# Designing a nanobody against a heavy metal translocating P-type ATPase

The target was a heavy metal translocating P-type ATPase from Gloeothece, possibly a single domain of it.

Target sequence: MEYDVVHQVPGRVRYRIPQLAHDPELVENLQFLLGREEYVTEVRIKPFASSLVVSYQTESLSAEKVQTQLENLFKIADLVFPKEVQKKP

Starting nanobody, numbered sequentially along the chain: QVKLQESGGGLVQPGESLTLSCAVSVRDFERYILGWYRQAPGKQREMVASIISEPGSLYLDSVKGRFTVSRDNTKNTVKLQMNSLKPEDTAIYYCNAFRRSGGRFYDYWGQGTQVTVSS

Structure prediction before any mutation:
Amino acid sequence: MEYDVVHQVPGRVRYRIPQLAHDPELVENLQFLLGREEYVTEVRIKPFASSLVVSYQTESLSAEKVQTQLENLFKIADLVFPKEVQKKP
Amino acid sequence: QVKLQESGGGLVQPGESLTLSCAVSVRDFERYILGWYRQAPGKQREMVASIISEPGSLYLDSVKGRFTVSRDNTKNTVKLQMNSLKPEDTAIYYCNAFRRSGGRFYDYWGQGTQVTVSS
Repeated sequence: MEYDVVHQVPGRVRYRIPQLAHDPELVENLQFLLGREEYVTEVRIKPFASSLVVSYQTESLSAEKVQTQLENLFKIADLVFPKEVQKKP
Repeated sequence: QVKLQESGGGLVQPGESLTLSCAVSVRDFERYILGWYRQAPGKQREMVASIISEPGSLYLDSVKGRFTVSRDNTKNTVKLQMNSLKPEDTAIYYCNAFRRSGGRFYDYWGQGTQVTVSS
């Protein structure tokens, strides 16, 4: 999964993730995985703008630590649910 | 009924090792993403290690090279080998198993096991 940091300030980071525009399961996976992380306070995804904004608590967490954890979550979100999967209801 | 049962926590000195184990009572264990999270007093819970079917294991930066996550699909267990323990590793450690199936997320957590590294 390709991603770029577009904007970053203490407590907020914006990613550009082109895959968001055509992979609705990735959007759902990111919402789920980010939503269960206690340091994350807000998740805003605009899929057609390829935009993910994550707001997070800065108390005792550096921007580098948060960025590393988010990148690990991106790997999980992209790899767990292959795009060409035979659906079984 | 899904149960995750952790074991192997305890009190150790800095530089010592512990092995955490988690028994996971699910069907299709191999389809789950397994992980270890930890929470120190007054801090947020954080991911320590995760083992995916592909491309393998992910780690918190501060534990890389010291901790190793592994899974045994025949025994439905996930383990965390913790070497070179430091006081900052003191926390309750939780086993986690999750998957997505049929458009739904299934997310299970153990009750936690205490690891204390006392100087």

All structures and outcomes here were computational predictions, assessed at the interface rather than measured.

## The CDR loops

The first candidate, carrying I52Y and D107Q, was predicted to bind far worse and was dropped. In the starting design, which served as the reference, Ile52 in CDR2 had only grazed target Ile76 and Val80. Asp107 in CDR3 had rested against target Phe32 and formed a salt bridge with target Arg36. The candidate could not be placed reliably on the target. Removing the charge at 107 or crowding position 52 might have been responsible.

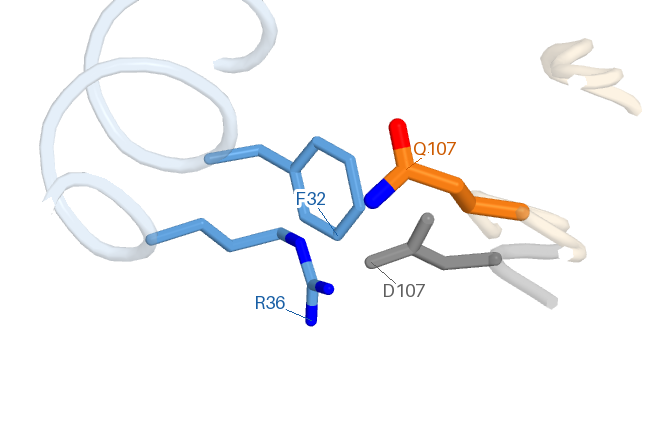
D107Q beside target Phe32 and Arg36, with the old side chain gray, the new one orange and target residues blue. Dashes in these pictures mark polar contacts in a single prediction; the text counts only contacts that most of the models share.

R31K with Y59W was expected to strengthen the complex, and this candidate became the reference. Position 31 in CDR1 made no lasting contact as either arginine or lysine. In CDR2, Trp59 lacked the backbone hydrogen bond that Tyr59 had made to target Asn72, and binder Phe105 drew away from target Glu28. The contacts did not explain the gain.

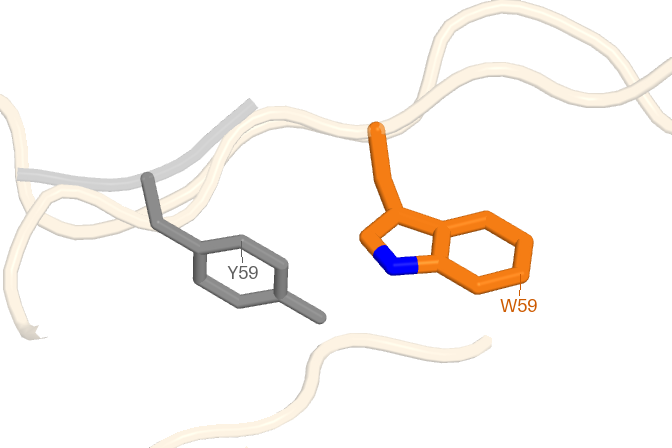
Y59W, with the old binder laid onto the new pose and no target residue near enough to draw.

Given I33L and R100L, predicted binding fell sharply, and the reference stood. Arg100 in CDR3 had formed a salt bridge with target Glu28 and hydrogen bonds to target Asn29 and the Glu25 backbone. Leucine, whose side chain can do neither, lay against target Val80 instead. In CDR1, residue 33 switched from target Val80 to Ile76. The lost polar network was the likelier cause, although the substitutions were not separated.

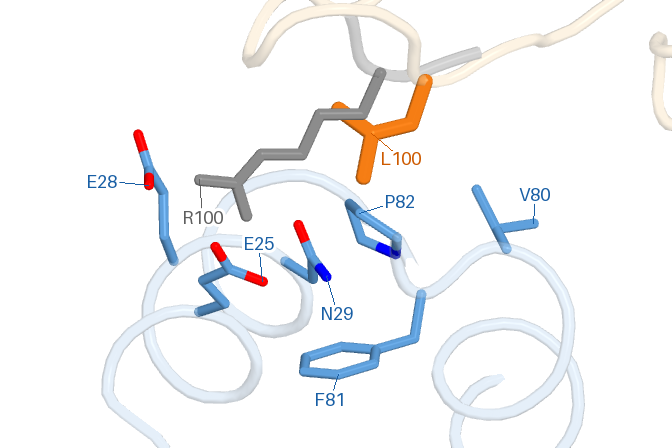
R100L among target Glu25, Glu28, Asn29, Val80 and Phe81.

Next came L58V, W59Y and G103K. Predicted affinity improved, making this the new reference. Leu58 in CDR2 had no longer been touching the target consistently, whereas Val58 nestled against target Asn72, Lys75 and Ile76. The restored Tyr59 regained its backbone hydrogen bond to target Asn72. In CDR3, Lys103 reached target Glu28 to form a salt bridge where glycine had offered nothing. Both a better-seated CDR2 and the added charge pair could have contributed.

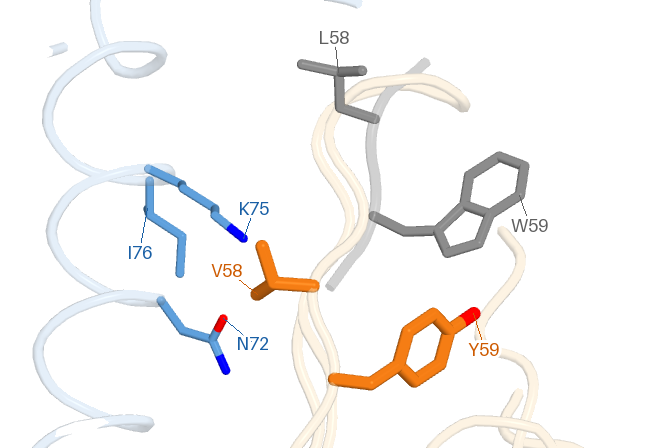
L58V and W59Y near target Asn72, Lys75 and Ile76, with the old binder laid onto the new pose.

## Around target Phe32, Arg36 and Asn72

The binder was then changed by S50L and N96D, with essentially no net effect on predicted binding, so neither was kept. Leu50 in CDR2 pressed against target Ile76, which serine had only brushed. Asp96 in CDR3 turned a hydrogen bond to target Arg36 into a salt bridge. However, binder Met47 lost target Leu73 and Ile76, and binder Phe98 lost target Val80. The local gains appeared to be offset by poorer packing nearby.

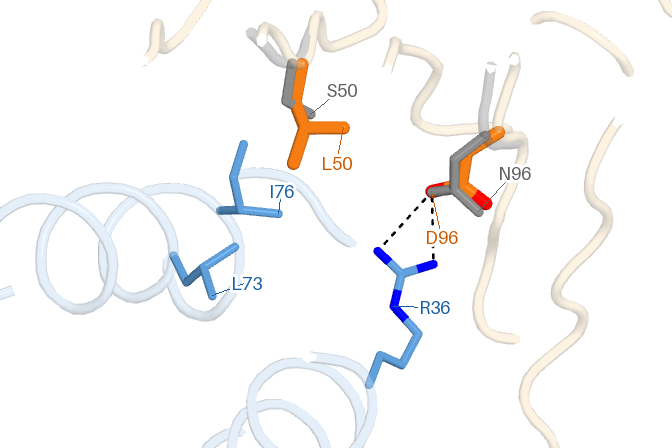
S50L and N96D with target Arg36, Leu73 and Ile76.

The F105R and D107E candidate was modelled as a much weaker binder and was set aside. Phe105 in CDR3 had lain across target Glu28, Asn29 and Phe32, while Asp107 paired with target Arg36. No dependable arrangement of the complex emerged. Glutamate preserved the negative charge, so charge at 107 was not sufficient here. Its extra length, the loss of the ring at 105, or both may have mattered.

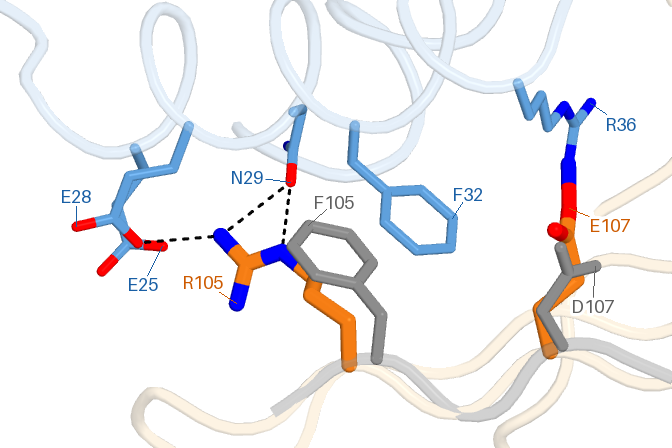
F105R and D107E near target Glu28, Asn29, Phe32 and Arg36.

V58W, Y59G and D107R together were expected to weaken the complex greatly and were not adopted. The model was too uncertain to assign new contacts. Tryptophan added bulk where Val58 had fitted against the target helix bearing Asn72, Lys75 and Ile76, and glycine could have loosened the backbone that bonded to target Asn72. Arginine at 107 also replaced the partner of target Arg36 with a like charge.

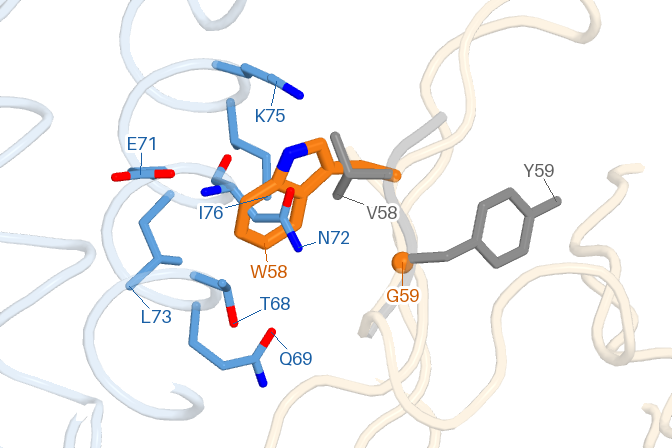
V58W and Y59G near target Asn72, Lys75 and Ile76, with the variant laid onto the earlier design's pose.

With N96T, K103Q and F105V, computed binding dropped steeply, leaving the reference in place. Thr96 only skimmed target Arg36, losing asparagine's hydrogen bond, and neutral Gln103 gave up the salt bridge to target Glu28. Val105 still met target Phe32 but no longer reached Glu28 or Asn29. Binder Arg100 exchanged its hydrogen bond to the target Glu25 backbone for a salt bridge with that residue. The damage seemed to be spread across CDR3.

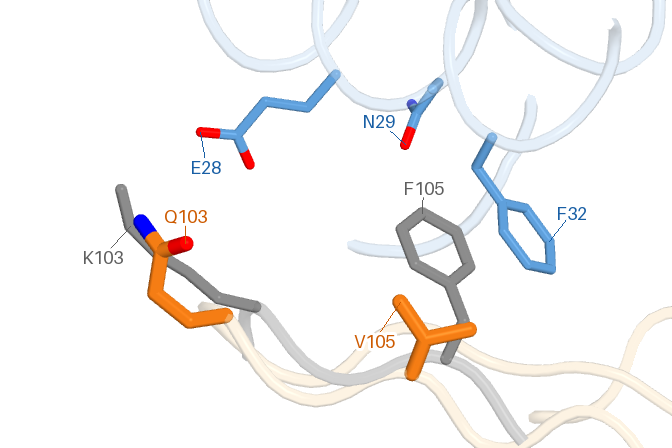
F105V and K103Q beside target Glu28, Asn29 and Phe32.

The following candidate combined Y59F, F105Y and D107S. Predicted affinity worsened greatly, and it was discarded. No trustworthy pose was obtained. The aromatic swaps each changed only a hydroxyl, and Tyr59 had bonded to target Asn72 through its backbone. Serine's inability to replace Asp107 against target Arg36 was therefore a natural suspect, though the added hydroxyl at 105 could not be excluded.

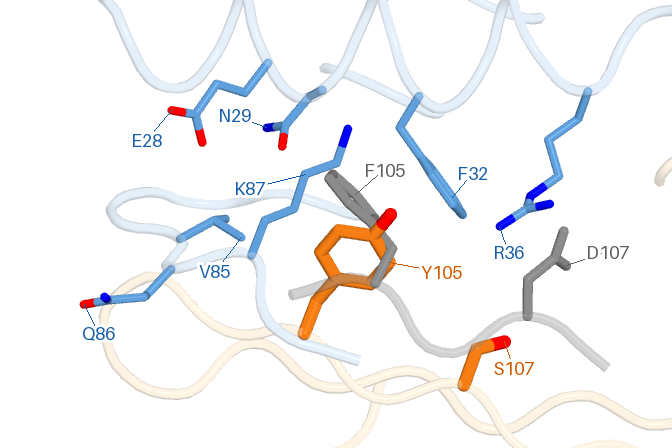
F105Y and D107S near target Glu28, Asn29, Phe32 and Arg36.

## The target surface from Glu28 to Phe81

Changing the binder by I33L, S53A and R100E severely impaired predicted binding, and the reference was retained. Glu100 touched target Phe81 but lost arginine's network with target Glu25, Glu28 and Asn29, where a negative charge was probably unwelcome. Leu33 kept target Val80 but lost Ile76, and position 53 in CDR2 stayed out of regular contact. Since I33L had also accompanied R100L, its own cost remained unknown.

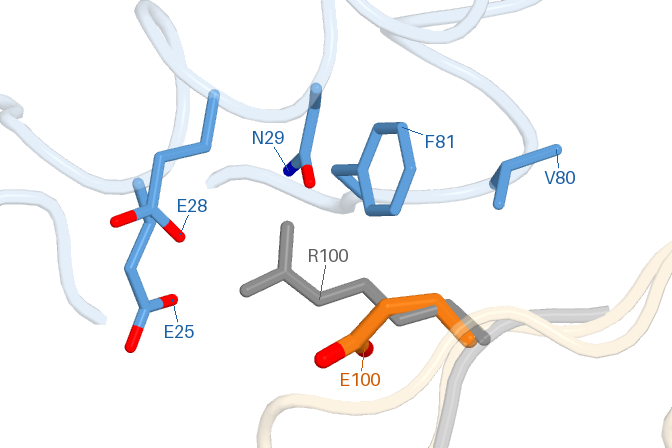
R100E among target Glu25, Glu28, Asn29, Val80 and Phe81.

The S53H and G56V candidate was predicted to bind better and took over as the reference. His53, like serine, made no persistent contact, and Val56 only brushed target Leu79, which glycine had not reached. These contacts explained little. The substitutions may have favored a useful CDR2 shape, but neither was tested alone.

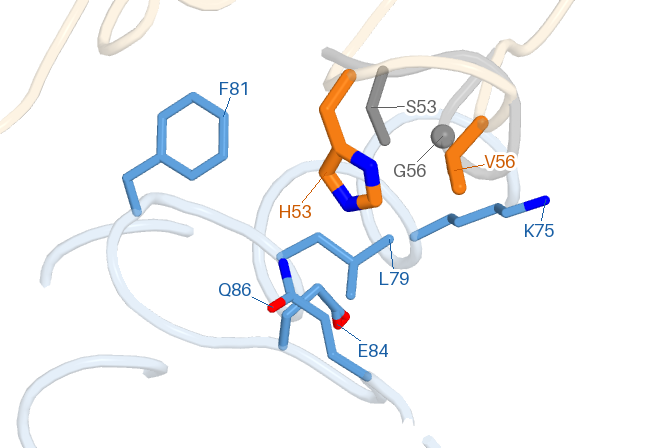
S53H and G56V near target Lys75, Leu79 and Phe81.

V58I with D107G was expected to make the complex much weaker and was not carried forward. Ile58 kept valine's contacts with target Asn72, Lys75 and Ile76. Gly107, by contrast, lost both target Phe32 and the salt bridge to Arg36, and binder Ile33 slid from target Ile76 and Val80 to Phe81. Because the contacts at 58 survived, the result pointed mainly to the loss of Asp107.

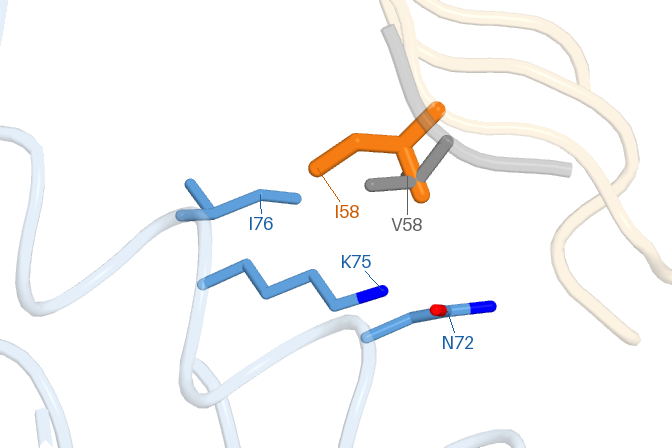
V58I beside target Asn72, Lys75 and Ile76.

Given Y32V and F105E, modelled binding declined sharply, and the reference held. Binder position 32 in CDR1 had no regular target partner before or after. Glu105 still touched target Phe32 but lost Asn29, while binder Ile33 and Ile52 lost target Ile76 and Leu79, respectively. A carboxylate was probably a poor replacement for a ring beside target Phe32 and the acidic Glu28, though an indirect effect of Y32V was possible.

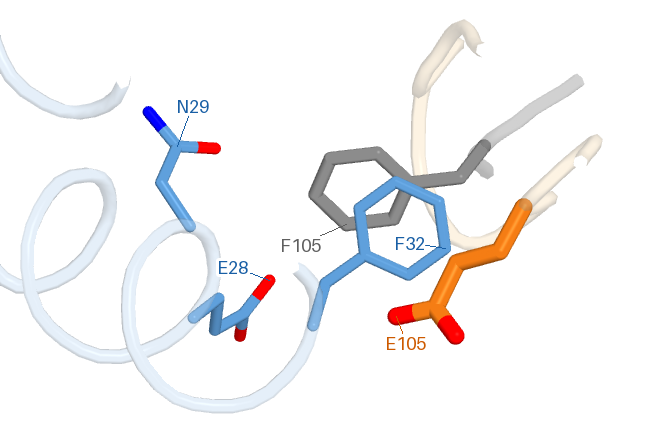
F105E near target Glu28, Asn29 and Phe32.

Another candidate paired Y32W with F98V. Predicted affinity worsened, so it was left behind. Trp32, like tyrosine, did not engage the target consistently. Phe98 in CDR3 had spanned target Phe32, Leu33, Ile76 and Val80, whereas Val98 reached only Phe32. The smaller side chain most likely left this hydrophobic patch underfilled.

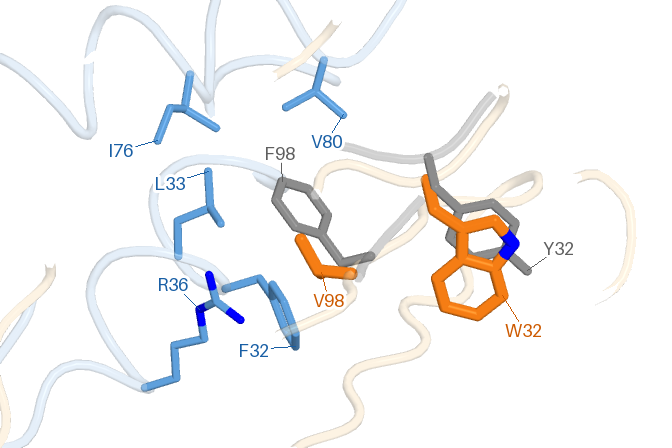
F98V and Y32W with target Phe32, Leu33, Arg36, Ile76 and Val80.

The binder was next altered by K31M and S50D, which impaired predicted binding and were rejected. Lys31 had just grazed target Phe81, and Met31 settled against target Val85. Asp50 made closer contact with target Ile76 than serine had. Meanwhile, binder Ile33 lost target Ile76, and framework Tyr37 lost its hydrogen bond to target Glu37. Because leucine at 50 had been tolerated alongside N96D, a charge against a hydrophobic surface seemed a likelier problem than size.

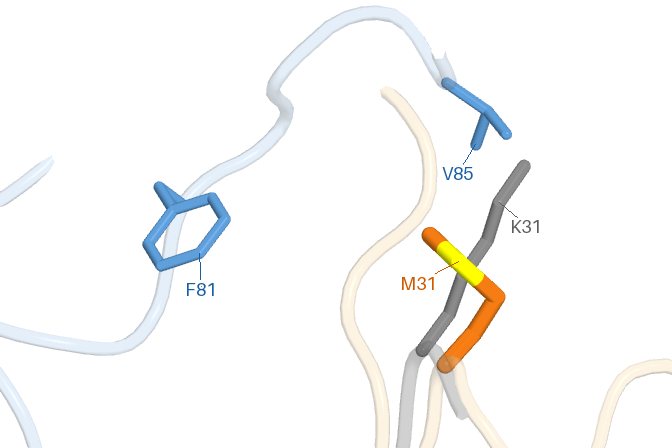
K31M near target Phe81 and Val85.

The Y59I, N96G and R100S candidate was predicted to bind far worse and did not replace the reference. The nanobody adopted a different pose. Ile59 lacked the bond to target Asn72, and Gly96 lacked the one to target Arg36. Ser100, removed from arginine's site at target Glu25, Glu28 and Asn29, instead bonded to the target Gln69 backbone and touched Asn72 and Leu73. Losing several anchors at once probably let the binder shift.

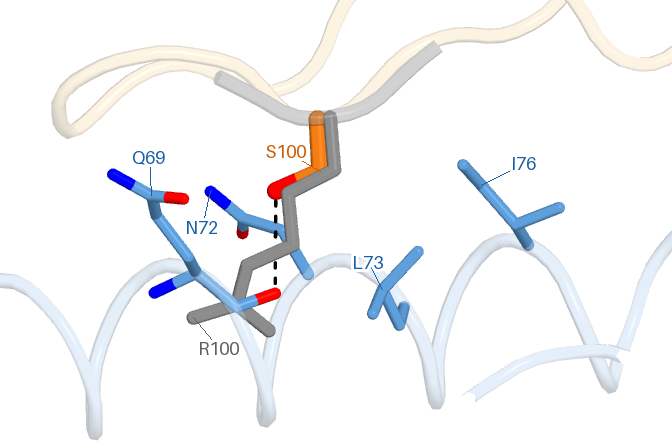
R100S near target Gln69, Asn72, Leu73 and Ile76, with the old binder laid onto the new pose.

## The whole interface

The best design was the reference established by S53H and G56V. It also carried R31K, L58V and G103K, with position 59 returned to tyrosine. It was predicted to bind far better than the starting nanobody, and its interface was modelled with confidence.

Final sequence: QVKLQESGGGLVQPGESLTLSCAVSVRDFEKYILGWYRQAPGKQREMVASIIHEPVSVYLDSVKGRFTVSRDNTKNTVKLQMNSLKPEDTAIYYCNAFRRSGKRFYDYWGQGTQVTVSS

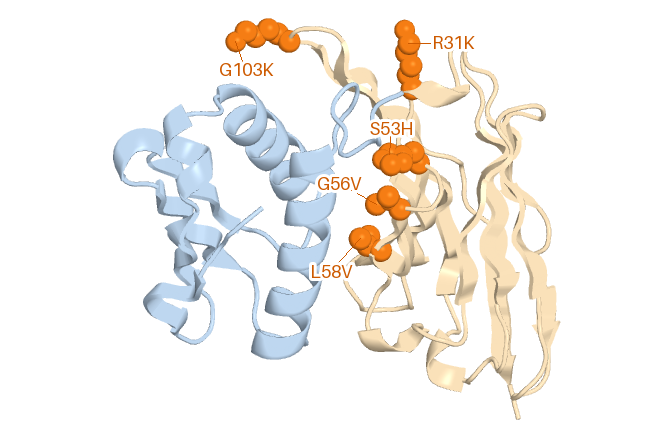
The final complex, with the target pale blue, the binder pale orange and side chains that differ from the start as orange spheres.

## What the target wanted from a binder

The predictions favored a CDR3 with an aromatic center and well-matched charges on either side, although no substitution was tested alone. Binder Phe98 covered target Phe32, Leu33, Ile76 and Val80, and binder Phe105 lay against target Asn29 and Phe32. The positive Arg100 and Lys103 paired with target Glu28. Target Arg36 was met by the short, acidic Asp107 and by Asn96, where aspartate also appeared tolerable.

Beyond CDR3, the models favored modest hydrophobic side chains at binder Ile33, Ile52 and Val58 around target Ile76, with the Tyr59 backbone bonded to target Asn72. Lys31, His53 and Val56 came with predicted gains that their contacts did not explain. The unvaried framework also contributed: Tyr37, Gln44 and Arg45 engaged the target stretch from Arg36 to Glu38, Glu46 paired with target Lys65, and Met47 lay against target Leu73 and Ile76.

Every candidate that replaced Arg100, Phe105 or Asp107 was predicted to bind far worse, even when the replacement was conservative. The predictions also argued against shrinking Phe98, bringing a negative charge near target Glu28 and pressing a carboxylate against target Ile76.